The starting design was a nanobody that sat with its CDR2 and CDR3 loops against a ricin B lectin domain-containing protein from Blattodea.

Target sequence: MTFYIQSVHSGKYLDVKDNNENPGAEVIIYDFHGGKNQQWKYKDGMIISKLNGLALDIQGGSENGKIILWDKHGGDNQKWHFDEDFTIRSGLGFVLDVEKSATDNNSGLLAFSKHGKDNQKFRIVPADD

Starting nanobody: ELQLVESGGGLVQAGGSLTVSCAASGFTFENYAMGWSRQAPGKERELVAYIIFFSYARYEDTVKGRFTISRDNAKNTLYLQMNSLKPEDTAMYYCARLKGRNLKVDYWGQGTQVTVSG

Folding the sequences together gives this model.
Amino acid sequence: MTFYIQSVHSGKYLDVKDNNENPGAEVIIYDFHGGKNQQWKYKDGMIISKLNGLALDIQGGSENGKIILWDKHGGDNQKWHFDEDFTIRSGLGFVLDVEKSATDNNSGLLAFSKHGKDNQKFRIVPADD
Amino acid sequence: ELQLVESGGGLVQAGGSLTVSCAASGFTFENYAMGWSRQAPGKERELVAYIIFFSYARYEDTVKGRFTISRDNAKNTLYLQMNSLKPEDTAMYYCARLKGRNLKVDYWGQGTQVTVSG
């Protein structure tokens, strides 16, 4: 199933910056447009980009790690859980976080300790037509 | 042909439990968000629970903590476990296939009646 990931804080969507198809591609928030670089699949605990088949990844596998796309390997820095409090929690225990509570297009994401503010809250939005 | 066939409804006492099921066919089940809607007498249908994948479930506040939606993608089956049932849960329960960002129902089943007495 294909879906979008919407930030509760800004209403914007997780987006692969510049349609970058390569490992290390940055993940940002951006206005909705529905392109493949805003489309995701969830398989084997990984969040996979429809653009390039790469996995949502915590760079360096640590707190404050930048959110990027990387080759699938299934490690804890590529495993994600959708919790009832709208957080998206990694296998490392850190959650997706829009850096500095930003609302602007092109703002980045990082892995951070959960604090419960809206910049760590996301909605999964179906895109199956 | 697309089919959603609900089963498992019945009469149950307040405080009791019941599981309803929906057998899906004629489409790639795992590619769709699925949900349960209910219609009480004289009321509009309301989506009370939906599930995306096998692990992303959301609930209306009136059923949160009492109802659990689940799915088995290998068996093309959707479930709703209903606990601590109340008379206000009495309704026809419909399996629903959901589409798009607004979670619009694009196909309904025939429904299964759940009646909570007491």

In CDR2, I52, F53, Y56 and R58 covered a largely hydrophobic patch that included target F3, Y42, F82, F86 and I124. In CDR3, R101 lay against target Y4, F32 and V125 and hydrogen-bonded to target Y13, while K99 met target D129 and L103 met target P126. Numbering is sequential along each chain, not an antibody scheme.

All structures and outcomes here were computed rather than measured. Each variant was made from, and compared with, the best design so far, called the template.

## Variant 1: position 103

Mutating L to N at position 103 was computed to be unfavorable. Leucine had rested on target P126, and with asparagine the nanobody could not be placed reliably. A polar amide is probably a poor partner for the nonpolar proline ring.

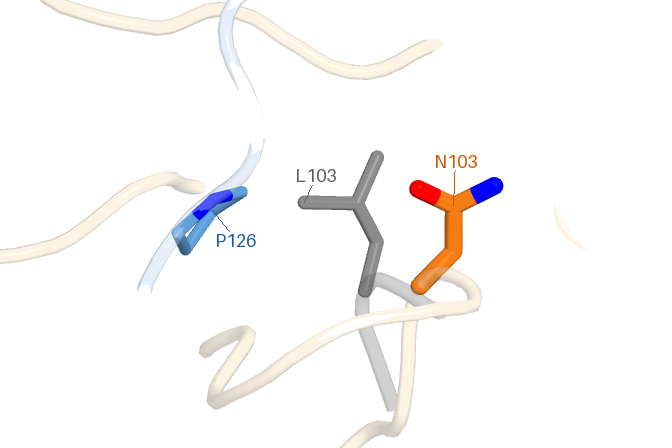
L to N at position 103 beside target P126, with the old side chain gray, the new one orange and target residues blue. Throughout, dashed lines are the polar contacts of just the one model drawn; some don't hold up in repeat predictions, and the text doesn't count them.

## Variant 2: position 100

G to Y at position 100 underperformed in silico. Glycine had only grazed target P126 and D128, and the variant had no dependable binding geometry. The loop may lack room for a ring here, or may need glycine's flexibility.

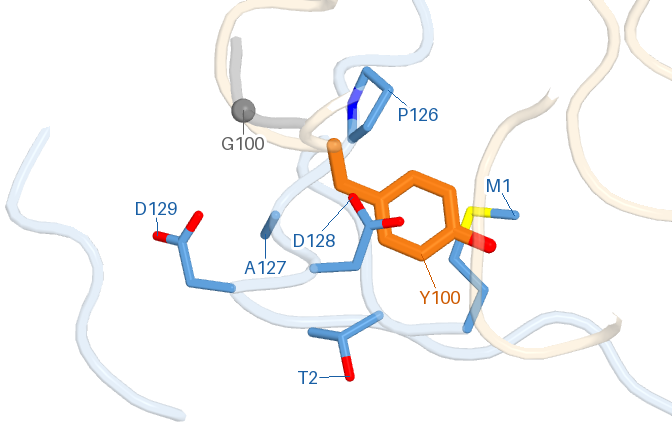
G to Y at position 100, overlaid on the template's pose near target P126 and D128.

## Variant 3: positions 53, 56 and 100

Combining F to D at position 53, Y to R at position 56 and G to A at position 100 gave a far poorer predicted binder. Both lost rings had covered target F82 and I124, and the new complex was uncertain. Charges on that greasy patch were plausibly costly, although no mutation was isolated.

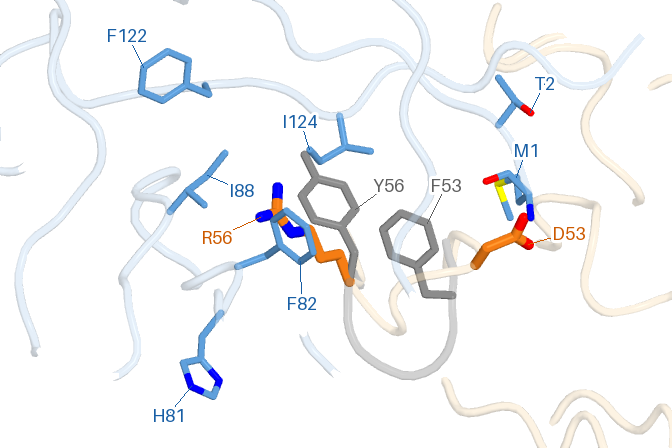
Y to R at position 56 and F to D at position 53, near target F82 and I124.

## Variant 4: positions 31, 54 and 102

Together, N to D at position 31, F to P at position 54 and N to K at position 102 outperformed the template in silico by a wide margin. The contacts do not explain why. Position 31 brushed target M1 before and after, the other two made no lasting contact, and binder R101 even lost its backbone hydrogen bond to target P126. Proline may have stiffened CDR2, but the credit belongs to the set. This variant became the template.

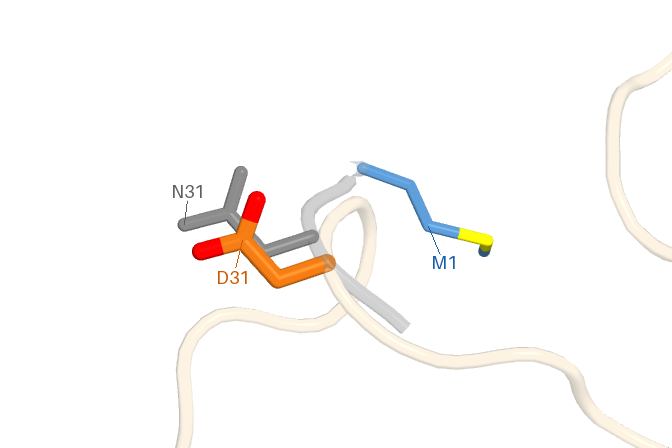
N to D at position 31 beside target M1.

## Variant 5: positions 32, 33 and 56

Y to D at position 32, A to G at position 33 and Y to N at position 56 were predicted to be highly damaging together. No clear binding mode remained. The CDR1 residues had only skimmed the target, whereas binder Y56 had leaned on target F82 and I124, making loss of that ring a reasonable suspect.

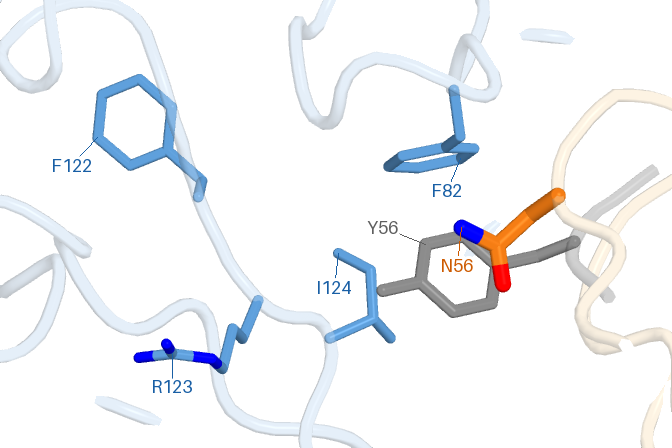
Y to N at position 56 near target F82 and I124.

## Variant 6: positions 30, 32 and 100

A variant with E to I at position 30, Y to I at position 32 and G to W at position 100 was expected to reduce affinity sharply. The original residues had made only glancing contacts, yet the nanobody's placement became unreliable. Bulk at position 100 may have contributed, as in variant 2.

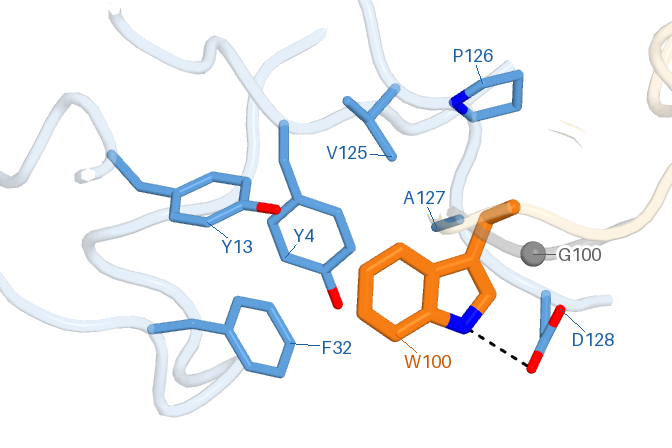
G to W at position 100 near target Y4, P126 and D128.

## Variant 7: positions 52, 54 and 104

The combination of I to F at position 52, P to V at position 54 and K to E at position 104 was computed to be strongly unfavorable. F52 kept isoleucine's contacts with target M1 and P126 and reached target I124, but binder F53 lost its hold on that same residue. The larger side chain may have crowded its neighbor. Positions 54 and 104 formed no stable contacts either way, though indirect effects are possible.

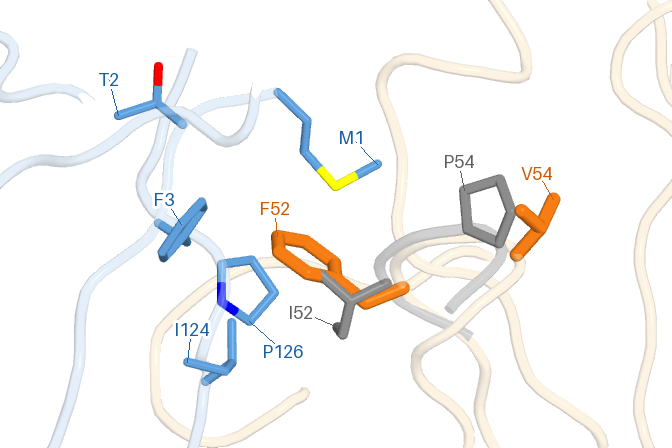
I to F at position 52 and P to V at position 54, with target M1, I124 and P126.

## Variant 8: positions 56, 58 and 100

With Y to V at position 56, R to D at position 58 and G to Y at position 100, the nanobody underperformed badly in silico. It had no convincing docked arrangement. The shorter side chains probably could not replace binder Y56 on target F82 and I124 or binder R58 on target F86, and tyrosine at position 100 had already been unfavorable alone.

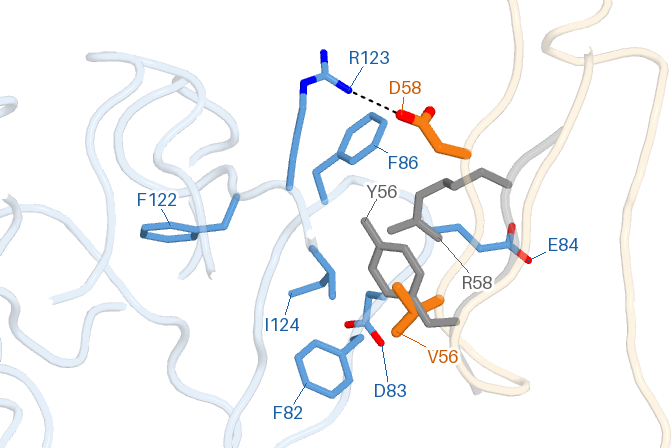
Y to V at position 56 and R to D at position 58, near target F82, F86 and I124.

## Variant 9: position 101

R to F at position 101 produced a much poorer predicted binder. Phenylalanine still touched target Y4, F32 and V125, but lost both the packing and the hydrogen bond with target Y13. This site seems to reward arginine's pairing of a long, packable side chain with a hydrogen-donating tip.

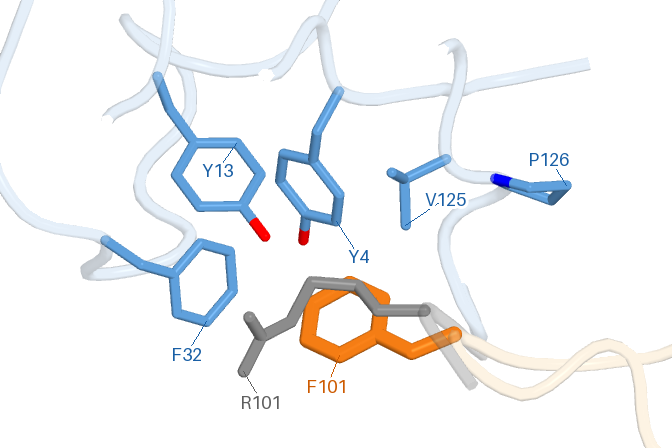
R to F at position 101 among target Y4, Y13, F32 and V125.

## Variant 10: positions 53, 58 and 101

A large drop in affinity was predicted for F to M at position 53, R to V at position 58 and R to Y at position 101. M53 missed target F3, V58 scarcely reached target F86, and Y101 gave up target Y13 and V125 despite gaining a backbone hydrogen bond to target P126. Binder Y56 also left target F82, so the cost may have been spread across both loops.

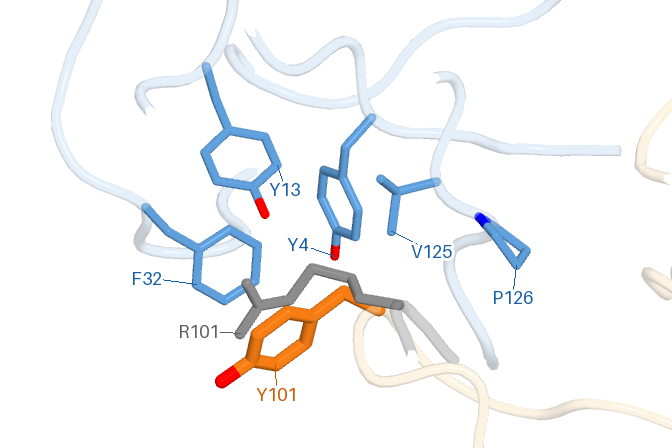
R to Y at position 101 near target Y4, Y13, F32 and P126.

## Variant 11: positions 31, 58 and 101

D to Y at position 31, R to F at position 58 and R to L at position 101 were jointly computed to be very unfavorable. The modelled complex was too uncertain to read. Leucine cannot make arginine's hydrogen bond to target Y13, which may be part of the reason.

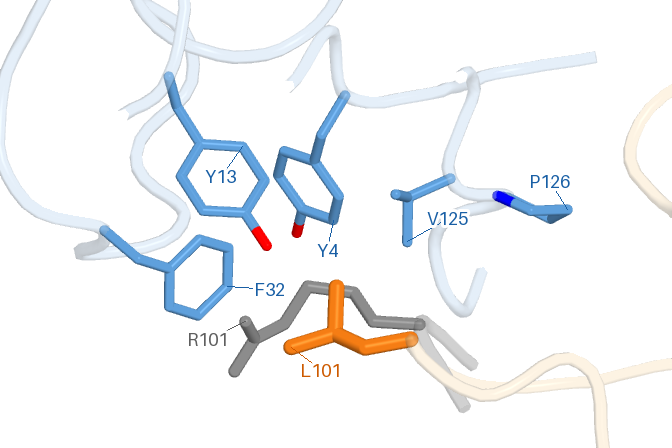
R to L at position 101 near target Y4, Y13 and F32.

## Variant 12: position 56

On its own, Y to I at position 56 was predicted to be severely damaging. Tyrosine had covered target F82 and I124 and hydrogen-bonded to the latter's backbone, while isoleucine left no trustworthy pose. Hydrophobicity alone appears insufficient here, perhaps because a short, branched side chain lacks tyrosine's reach and polar group.

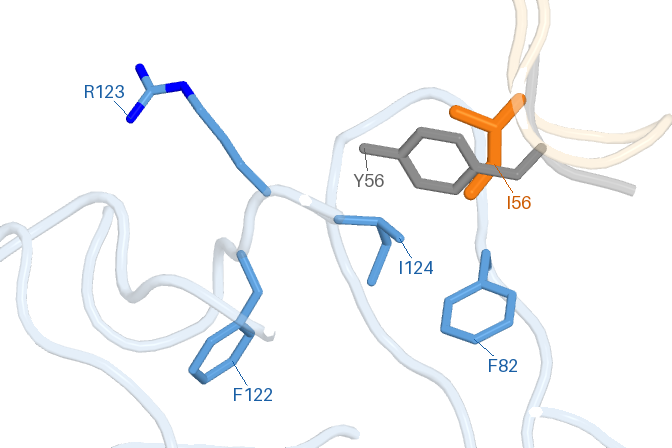
Y to I at position 56 beside target F82 and I124.

## Variant 13: positions 58, 99 and 100

Changing R to H at position 58, K to R at position 99 and G to R at position 100 made a far poorer predicted binder. In the template, R58 had rested on target F86 and K99 had formed a salt bridge with target D129. The variant could not be positioned with confidence, so extra positive charge near the target's acidic tail did not suffice in this combination.

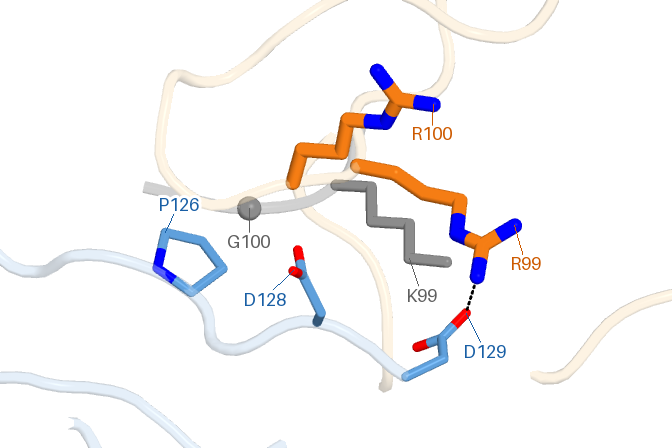
G to R at position 100 and K to R at position 99, near target P126, D128 and D129.

## Variant 14: positions 55, 58 and 99

S to G at position 55, R to M at position 58 and K to G at position 99 greatly underperformed in silico as a group. The binding mode became unclear. Glycine cannot keep lysine's salt bridge to target D129, and the new glycines may also have loosened both loops.

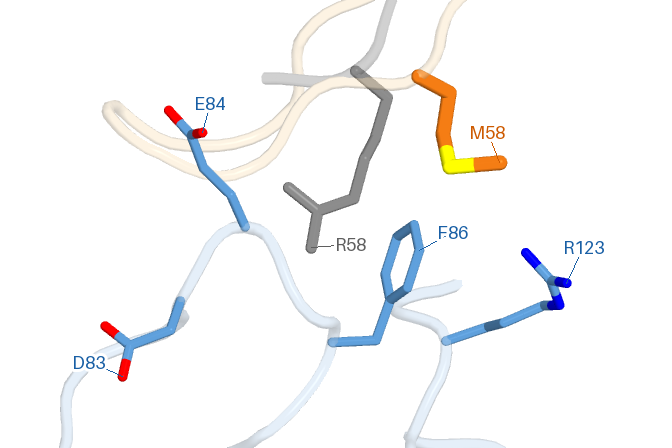
R to M at position 58 near target D83, E84 and F86.

## Variant 15: positions 33, 52 and 53

Affinity was expected to fall steeply with A to W at position 33, I to F at position 52 and F to L at position 53. W33 spread across target M1, I124, V125 and P126, and F52 picked up target F3 and I124, the very contacts that position 53 lost. New packing from neighbors apparently did not compensate for disturbing the original fit.

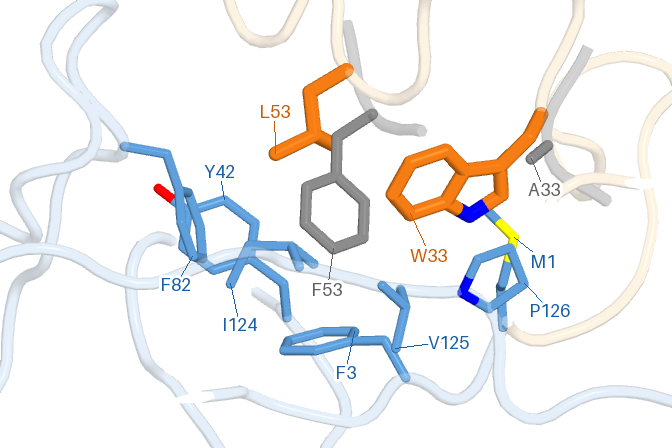
F to L at position 53 and A to W at position 33, with target F3, Y42, F82 and I124.

## Variant 16: position 55

S to A at position 55 was predicted to be advantageous. Serine had made only faint contact with target Y42 and F82, whereas alanine settled against Y42. Removing the hydroxyl probably suited this aromatic surface. In the new model, binder R58 hydrogen-bonded to the backbone of target D83 instead of resting on target F86. This variant became the template.

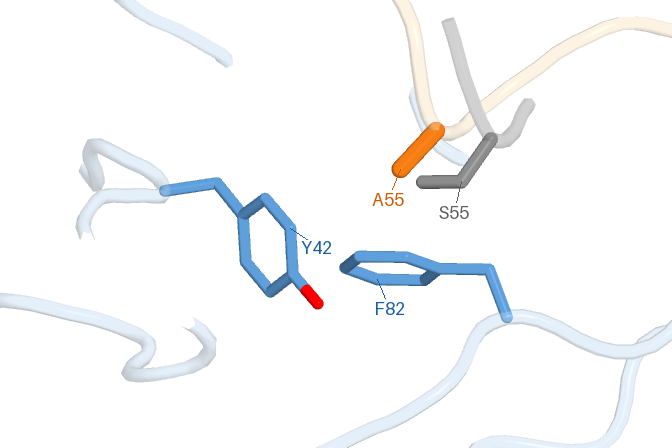
S to A at position 55 beside target Y42 and F82.

## Variant 17: positions 52, 56 and 58

Introducing I to V at position 52, Y to K at position 56 and R to F at position 58 was computed to be highly unfavorable. No reliable complex emerged. The mutations trimmed the side chain touching target M1 and replaced the residues hydrogen-bonded to the target backbone at I124 and D83, and any of these changes could have mattered.

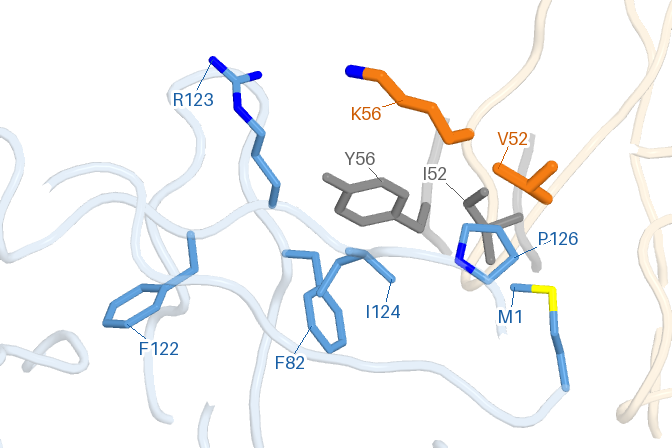
Y to K at position 56 and I to V at position 52, near target M1, F82 and I124.

## Variant 18: position 56

Y to W at position 56 markedly underperformed the template in silico. Tryptophan still covered target F82 and I124 and added target R123, but the hydrogen bond to the I124 backbone disappeared. Binder D31, I52 and R58 gained contacts with target M1, I124 and F86, respectively, while binder A55, R58 and R101 lost packing on target Y42, the bond to target D83 and packing on target Y13. The larger ring seems to have shifted the whole fit.

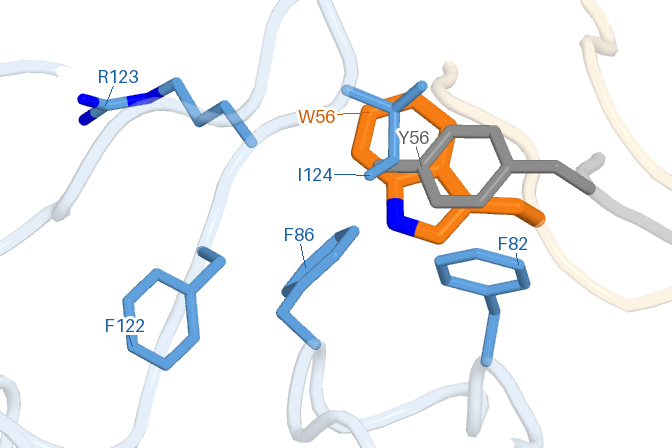
Y to W at position 56 near target F82, R123 and I124.

## What this target wants

The best design was variant 16, carrying D31, P54, A55 and K102. It was a far better predicted binder than the start, with a moderately confident modelled interface.

Final nanobody: ELQLVESGGGLVQAGGSLTVSCAASGFTFEDYAMGWSRQAPGKERELVAYIIFPAYARYEDTVKGRFTISRDNAKNTLYLQMNSLKPEDTAMYYCARLKGRKLKVDYWGQGTQVTVSG

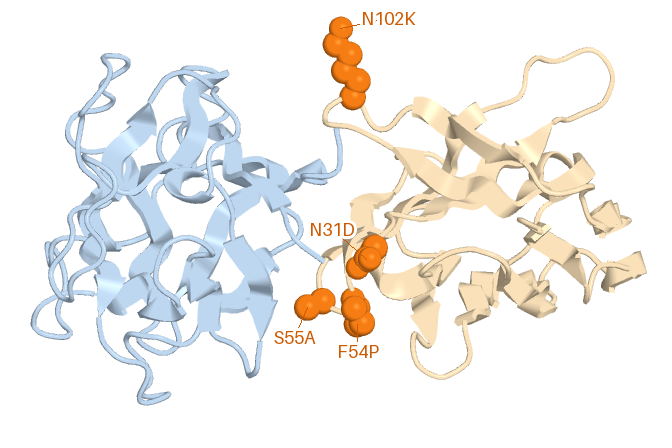
The final complex, with the target pale blue, the binder pale orange and side chains that differ from the start as orange spheres.

In CDR2, the predictions favor closely fitted aromatics over target F82 and I124. Binder position 56 prefers tyrosine, which offers both a ring and a hydrogen bond, and position 55 prefers alanine to serine against target Y42. Keeping binder I52, F53 and R58 also looks sensible, although they were changed only in combinations. Likewise, binder D31, P54 and K102 are supported only as a set.

In CDR3, the predictions favor arginine at position 101 among target Y4, Y13 and F32, nonpolar leucine at position 103 on target P126, and glycine at position 100, whose backbone hydrogen-bonded to target D128 in the final design. They argue against charges on the hydrophobic patch, bulk at position 100 or around binder F53, and trading the hydrogen bonds of binder Y56 or R101 for hydrophobic surface alone.